The site in question mixes nonpolar leucine, alanine and methionine side chains with polar and charged ones, spread over helix, strand and loop. A binder must cover the oily parts without stripping water from polar groups that it cannot supply with a partner. The target is an integrase arm-type DNA-binding domain-containing protein from Halomonas, possibly just one domain of it, and the binder is a nanobody. All structures and outcomes here are computed, and none has been tested at the bench.

Target sequence: MSANNERRPLNQFNVRRLIDTEGWSEVWDTEVSGFHVRKTSKSASYRLSYRHPITHKRHTLTLGRADQIAFRDAKEAAAQTVSMLARQALSQQVEAVYNQCSATNQSS

Starting nanobody: EVQLVESGGGLVQAGGSLRLSCVASGITISSNLMAWYRQPPGNERDWVATIFGSSTSYADSVKGRFTVSRDNAKNTLYLQMNSLEPEDTATYYCWDFLHGIWGQGTLVTVSS

Predicted structure:
């Protein structure tokens, strides 16, 4: 009995197999963190889960239906989003350190 | 600097129509994967519609009533909302997947 909540390198072939399988499942991509396919009884969607770099709350974005958006486009969009979110988090950390240094270095 | 600014929200009666705009600055959106999401009061942000090139995708709850489109000359994403229902009440956000940014949102209130 295979688990429907698993991790593996997603590709168009194993996503197609998932779509053809009955029941609920989620399969998480091992290449793009947070990118996954969520299958319900009749449909599948590409989704991206991430932690917001400022609020630190977890969010899940639907990129689109798997029968309407090409896998390559969804995975590329997910990868670009993850990269940009990581850059936002890094910039926030650098700015916070800079502000602390500036505050302590000011006279009076 | 990359910004998305939503507008066009407001109070509207059930059955009415409203067009939301999302103006992008600092980027060209002509072929980017972009989406509309909405956050009903006290709830999580829900997917509404996605556009990529000429392809579109819609959540089942809005299919047939909402239309996403893009005007490349104005660098603007639109959401045409028809046959509005009270359940459509939410703050609407646009999202650019290439840059991973949100706008500040525009509030839509649908009263009966």

Numbering runs sequentially along each chain, without an antibody scheme. Substitutions are always in the binder, and each round is compared with the baseline, the best design so far.

## Round 1: position 57

The starting design cannot be placed reliably on the target, so its CDR2 residue Ser57 has no known partners. After p.Ser57Ala, is the binder predicted to bind more or less avidly?

Less avidly, it seems. Alanine lacks serine's hydroxyl, but this variant cannot be placed either, so no contact explains the drop.

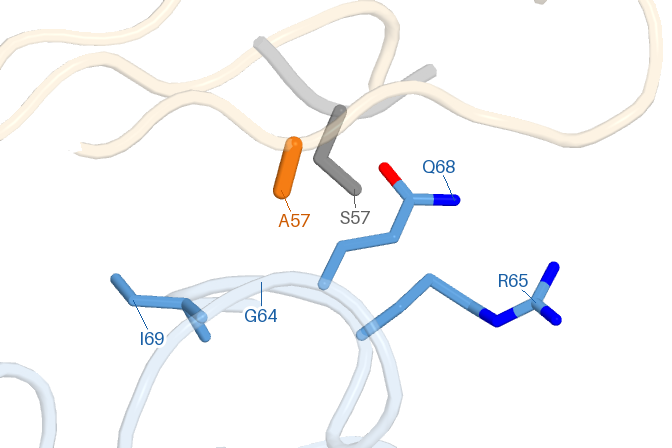
The p.Ser57Ala site with target Gly64, Arg65, Gln68 and Ile69; close-ups show old side chains gray, new ones orange and target residues blue. These views use one predicted model apiece and draw its polar contacts as dashes; the description keeps to bonds found in a majority of the models.

## Round 2: CDR2 and CDR3

Does p.Thr50Ala + p.Phe52Tyr + p.Tyr58Thr + p.Ile101Phe, at positions with no established contacts, enhance predicted binding?

No, it reduces it. The pose remains uncertain, and no single substitution can be blamed.

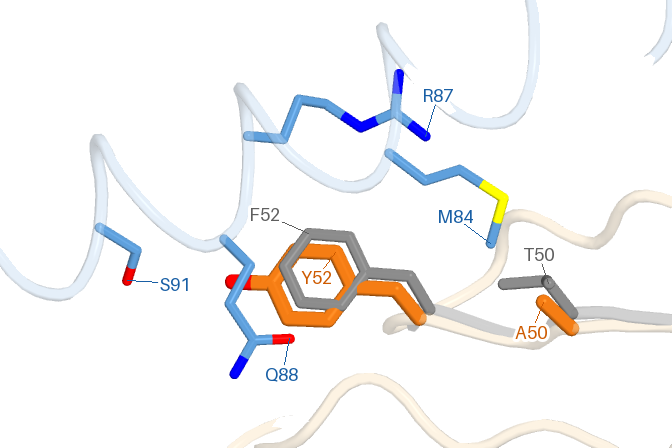
The p.Phe52Tyr and p.Thr50Ala sites, old binder laid onto the new pose, with target Met84, Arg87, Gln88 and Ser91.

## Round 3: position 50

The partners of binder Thr50 are likewise unknown. Can I order p.Thr50Gln without expecting to lose binding?

No, predicted binding drops. Glutamine is longer and more flexible than threonine, but there is no dependable pose to show whether that matters.

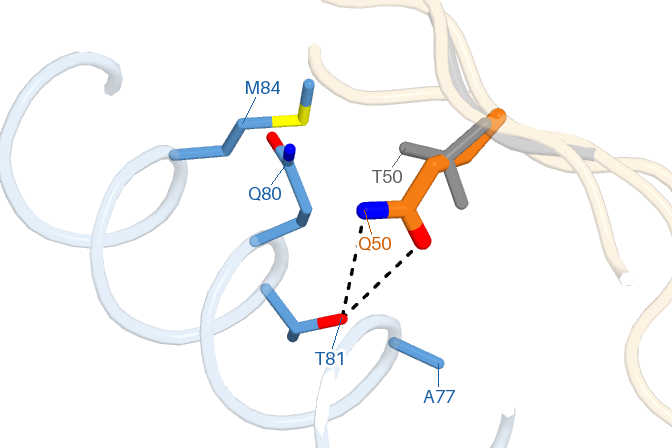
The p.Thr50Gln site, old binder laid onto the new pose, with target Ala77, Gln80, Thr81 and Met84.

## Round 4: position 57

Is it correct to say that p.Ser57Phe, which puts a large ring at this still unplaced position, outperforms the baseline in modelled binding?

Incorrect; it underperforms. The extra nonpolar surface brings no settled binding mode.

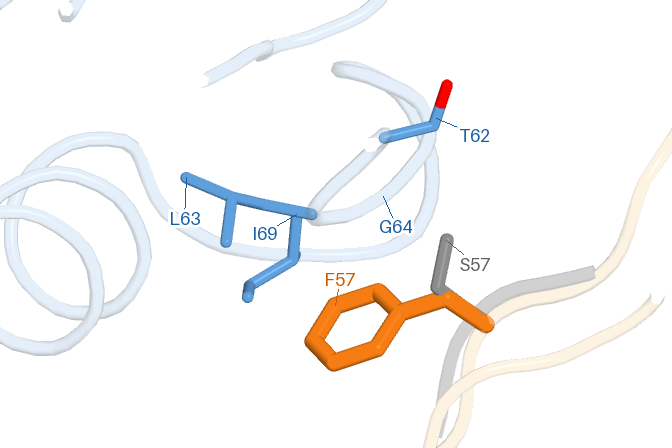
The p.Ser57Phe site, old binder laid onto the new pose, with target Thr62, Leu63, Gly64 and Ile69.

## Round 5: position 57

After p.Ser57Asp gives the same position a negative charge, is the binder expected to bind more or less avidly?

Less avidly, apparently. The placement stays uncertain and offers no explanation.

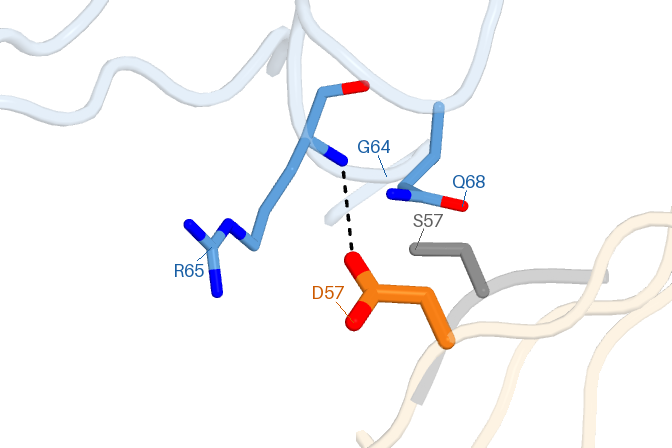
The p.Ser57Asp site with target Gly64, Arg65 and Gln68.

## Round 6: position 52

Binder Phe52, in CDR2, has no assigned partner. Does p.Phe52Asp enhance computed binding?

No, it reduces it. A ring gives way to a carboxylate, but without a reliable pose the cause is open.

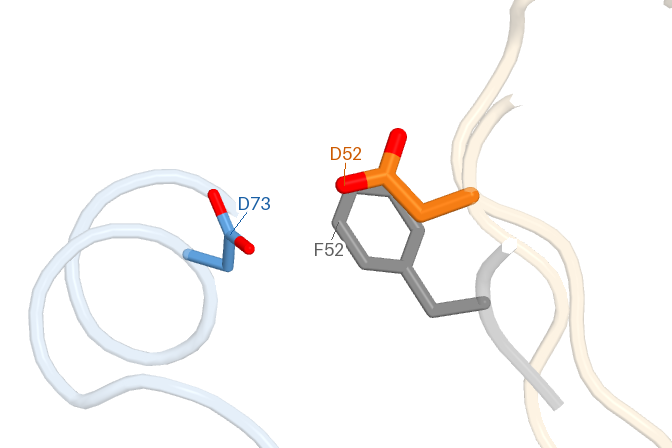
The p.Phe52Asp site with target Asp73.

## Round 7: position 100

Binder Gly100, in CDR3, has neither a side chain nor known contacts. Can I order p.Gly100Val without expecting to lose binding?

Yes, predicted binding improves greatly, and a credible pose appears. Val100 rests against Thr81, Met84 and Leu85 on a target helix. Its branched side chain probably covers this largely nonpolar patch, and may also stiffen the loop. This variant becomes the baseline.

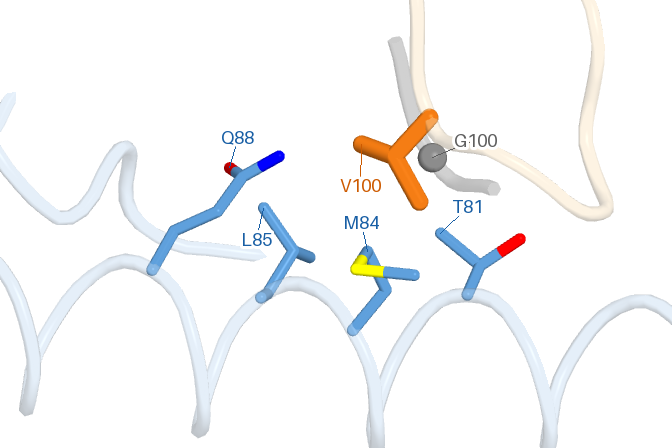
The p.Gly100Val site with target Thr81, Met84, Leu85 and Gln88.

## Round 8: CDR2 and CDR3

Binder Ser57 now hydrogen-bonds to target Gln68 and the Arg65 backbone, and touches Ile69. Phe97 lies on target Leu61 and Leu63, its backbone bonded to Thr81. Leu98 meets target Gln80, and Val100 covers its helical patch. Is it correct that p.Ser57Leu + p.Phe97Ser + p.Leu98Phe + p.Val100Asn outperforms the baseline in predicted binding?

Incorrect; it underperforms badly, and the pose is no longer dependable. Losing the serine hydroxyl and making the valine position polar are both plausible causes, but they cannot be separated from the other changes.

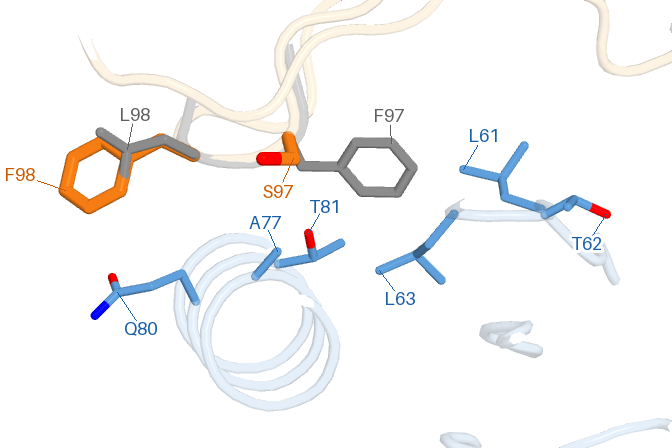
The p.Phe97Ser and p.Leu98Phe sites, variant laid onto the earlier pose, with target Leu61, Leu63, Ala77, Gln80 and Thr81.

## Round 9: position 97

The ring of binder Phe97 covers target Leu61 and Leu63. After p.Phe97Asn, is the binder predicted to bind more or less avidly?

More avidly, it seems. Asn97 sits against target Ala77, hydrogen-bonds to its backbone and to Gln80, and keeps the backbone bond to Thr81. Binder Trp95 now reaches target Leu63. New polar bonds, with tryptophan taking over some packing, probably outweigh the lost ring. Asn97 joins Val100 in the baseline.

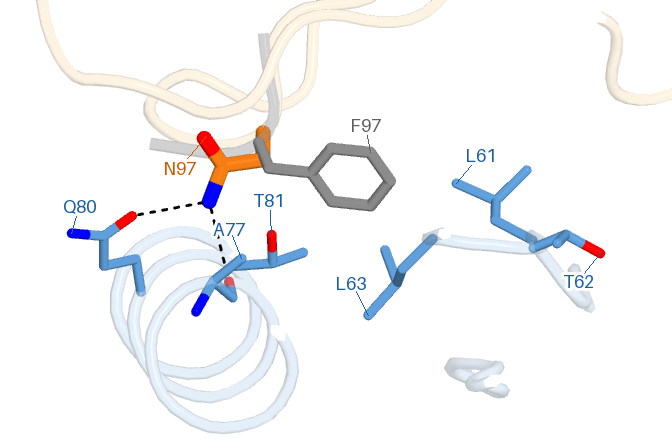
The p.Phe97Asn site with target Leu61, Leu63, Ala77, Gln80 and Thr81.

## Round 10: across the CDRs

Binder Leu33, in CDR1, touches target Ala77, and Phe52 touches Asp73 and Ala77. Ser55 only grazes the target, while Asn97 bonds to its helix. Does p.Leu33Val + p.Phe52Thr + p.Ser55Gly + p.Asn97Thr enhance modelled binding?

No, it is essentially unaltered, and the baseline stays. Val33 still meets target Ala77, Thr52 and binder Ser54 hydrogen-bond to target Asp73, and Gly55 has no steady partner. Thr97 keeps the bond to target Gln80 but not those to Ala77 and Thr81, and binder His99 loses its backbone bond to target Gln88. Gains and losses may cancel.

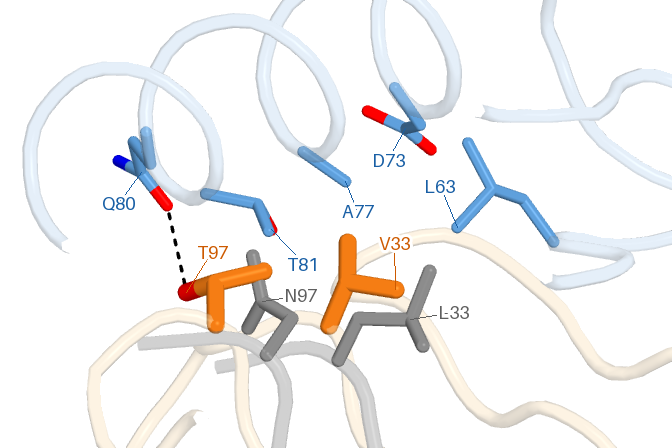
The p.Asn97Thr and p.Leu33Val sites with target Leu63, Asp73, Ala77, Gln80 and Thr81.

## Round 11: position 98

Binder Leu98 leans on target Gln80. Can I order p.Leu98Asn without expecting to lose binding?

Yes, predicted binding holds steady. Asn98 hydrogen-bonds to target Gln80, while binder Asn97 trades its own bond there for one to Thr81. The binder's Trp95 and His99 lose target Leu63 and Gln88, respectively. The new amide seems to redistribute contacts without net gain, and the baseline keeps Leu98.

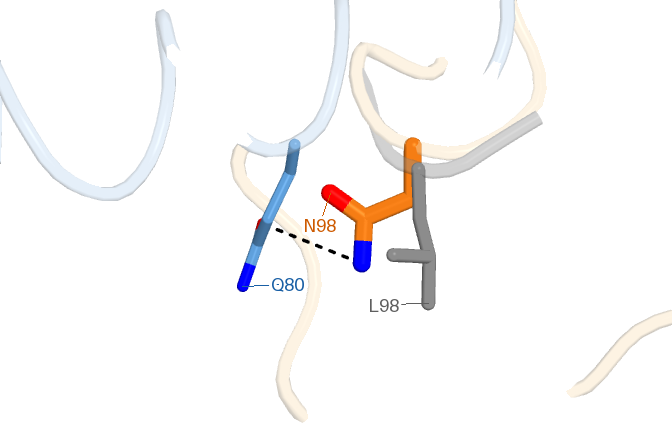
The p.Leu98Asn site with target Gln80.

## Round 12: CDR1 and CDR3

Binder Leu33 touches only target Ala77, Asn97 bonds to the helix, Leu98 meets Gln80, and the His99 backbone bonds to Gln88. Is it correct that p.Leu33Tyr + p.Asn97Phe + p.Leu98Tyr + p.His99Asn outperforms the baseline in computed binding?

Correct; it outperforms it. Tyr33 spreads over target Leu63, Ile69, Ala74 and Ala77 and hydrogen-bonds to the Leu63 backbone. Phe97 returns to target Leu61 and Leu63, and binder Trp95 leaves the latter. Tyr98 covers target Ala77 and Gln80, while Asn99 makes only glancing contact.

Since phenylalanine at 97 earlier trailed asparagine, the broader reach of the tyrosines is a plausible source of the gain, though neither is tested alone. All four substitutions enter the baseline.

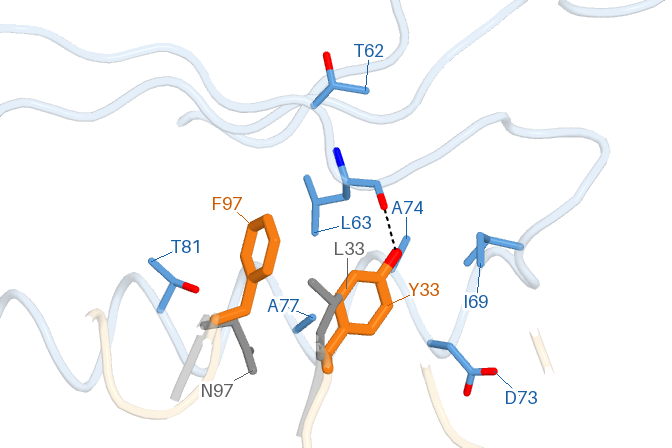
The p.Asn97Phe and p.Leu33Tyr sites with target Leu63, Ile69, Ala74, Ala77 and Thr81.

## Round 13: position 57

Binder Ser57 hydrogen-bonds to target Gln68 and the Arg65 backbone, and touches Ile69. After p.Ser57Asp on this baseline, is the binder predicted to bind more or less avidly?

Much less avidly, it seems. Asp57 keeps the backbone bond and lies against target Arg65 and Gln68, but forms no salt bridge and loses the Gln68 bond and Ile69 contact. Binder Trp47 also loses target Arg65, and the Tyr58 backbone lets go of Gln68. A carboxylate cannot donate a hydrogen bond as a hydroxyl can, which may unsettle this network.

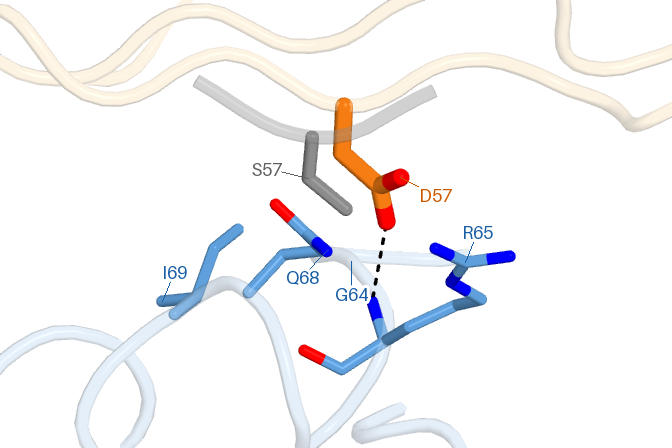
The p.Ser57Asp site with target Gly64, Arg65, Gln68 and Ile69.

## Round 14: across the CDRs

Binder Tyr33 spans the target's strand and helix, Ser57 holds Arg65 and Gln68, Tyr98 covers Ala77 and Gln80, and Val100 meets Thr81, Met84 and Leu85. Does p.Tyr33Val + p.Ser57Ala + p.Tyr98Asp + p.Val100Gly enhance predicted binding?

No, it reduces it sharply, and the binder sits differently. Val33 moves to target Leu61, which Asp98 just brushes; Ala57 lands on Gln80 and Met84; and Gly100 has no lasting contact. Shrinking all four side chains probably removes too much of what held the earlier orientation.

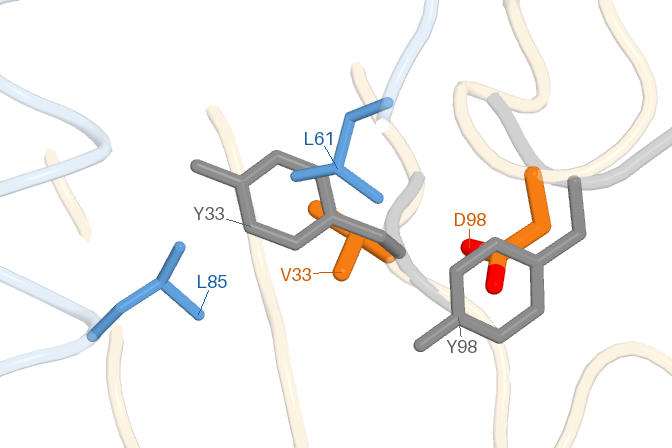
The p.Tyr33Val and p.Tyr98Asp sites, old binder laid onto the new pose, with target Leu61 and Leu85.

## Round 15: across the CDRs

The same four binder residues start from the same contacts. Can I order p.Tyr33Pro + p.Ser57Asp + p.Tyr98Leu + p.Val100Gln without expecting to lose binding?

No, predicted binding drops steeply, with no trustworthy pose. Asp57 alone was already costly, so the share due to losing the tyrosines or the valine is unknown.

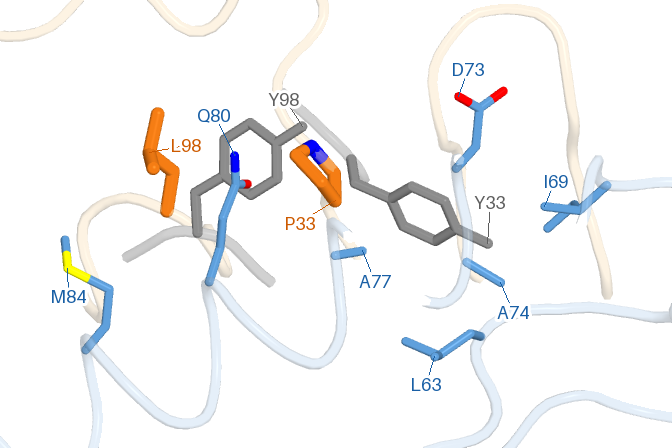
The p.Tyr33Pro and p.Tyr98Leu sites with target Leu63, Ile69, Ala74, Ala77, Gln80 and Met84.

## Round 16: CDR2 and CDR3

Binder Thr50 touches target Leu63 and hydrogen-bonds to its backbone. Thr56 skims target Gln68 and Ile69, Ser57 bonds to Arg65 and Gln68, and Trp95 rests on Leu61. Is it correct that p.Thr50Val + p.Thr56Leu + p.Ser57Glu + p.Trp95Ile outperforms the baseline in modelled binding?

Incorrect; it falls far short and cannot be placed reliably. Valine mimics threonine's shape without its hydroxyl, and glutamate may repeat aspartate's problem at 57, but neither is isolated here.

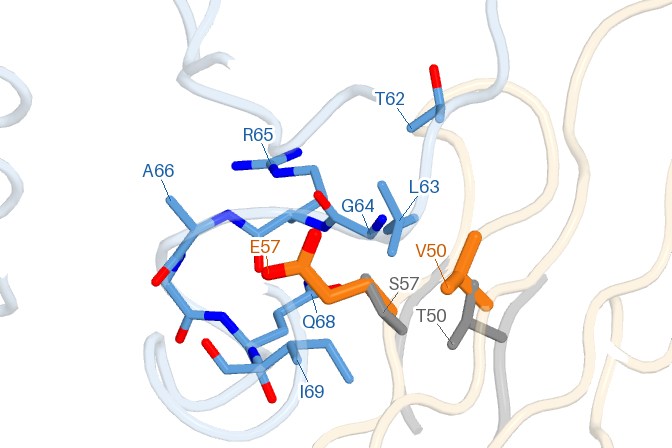
The p.Ser57Glu and p.Thr50Val sites, variant laid onto the earlier pose, with target Leu63, Gly64, Arg65, Gln68 and Ile69.

## The resulting design

The best design comes from round 12 and differs from the start by p.Leu33Tyr + p.Leu98Tyr + p.His99Asn + p.Gly100Val. It has a confidently modelled interface and far better predicted binding.

Its sequence: EVQLVESGGGLVQAGGSLRLSCVASGITISSNYMAWYRQPPGNERDWVATIFGSSTSYADSVKGRFTVSRDNAKNTLYLQMNSLEPEDTATYYCWDFYNVIWGQGTLVTVSS

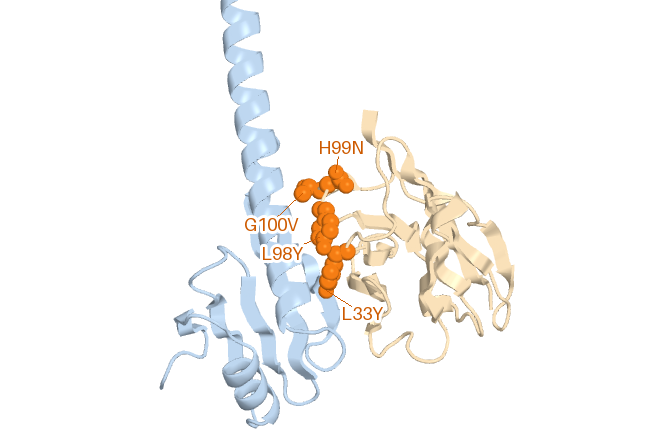
The whole complex, target pale blue and binder pale orange, with side chains that differ from the start as orange spheres.

## What this target wants

The predictions favor a compact nonpolar side chain at binder position 100, against target Thr81, Met84 and Leu85. At 57 they favor serine, whose small hydroxyl suits target Arg65 and Gln68. Tyrosine at 33 appears useful for linking the target's strand and helix, though it arrives with other changes. Position 97 accepts either a ring on the target leucines or an amide bonding to the helix, and 98 tolerates polar and nonpolar residues beside target Gln80.

In support, binder Tyr37, Trp95 and Trp102 surround target Leu61, and Thr50 bonds to the Leu63 backbone. The binder's Trp47 and Asp60 engage target Arg65, the latter by a salt bridge, while Phe52 meets Asp73 and the Tyr58 backbone holds Gln68.

The predictions argue against an acid at 57 despite the nearby arginine, against glycine at 100, and against stripping several of these packing and hydrogen-bonding groups at once.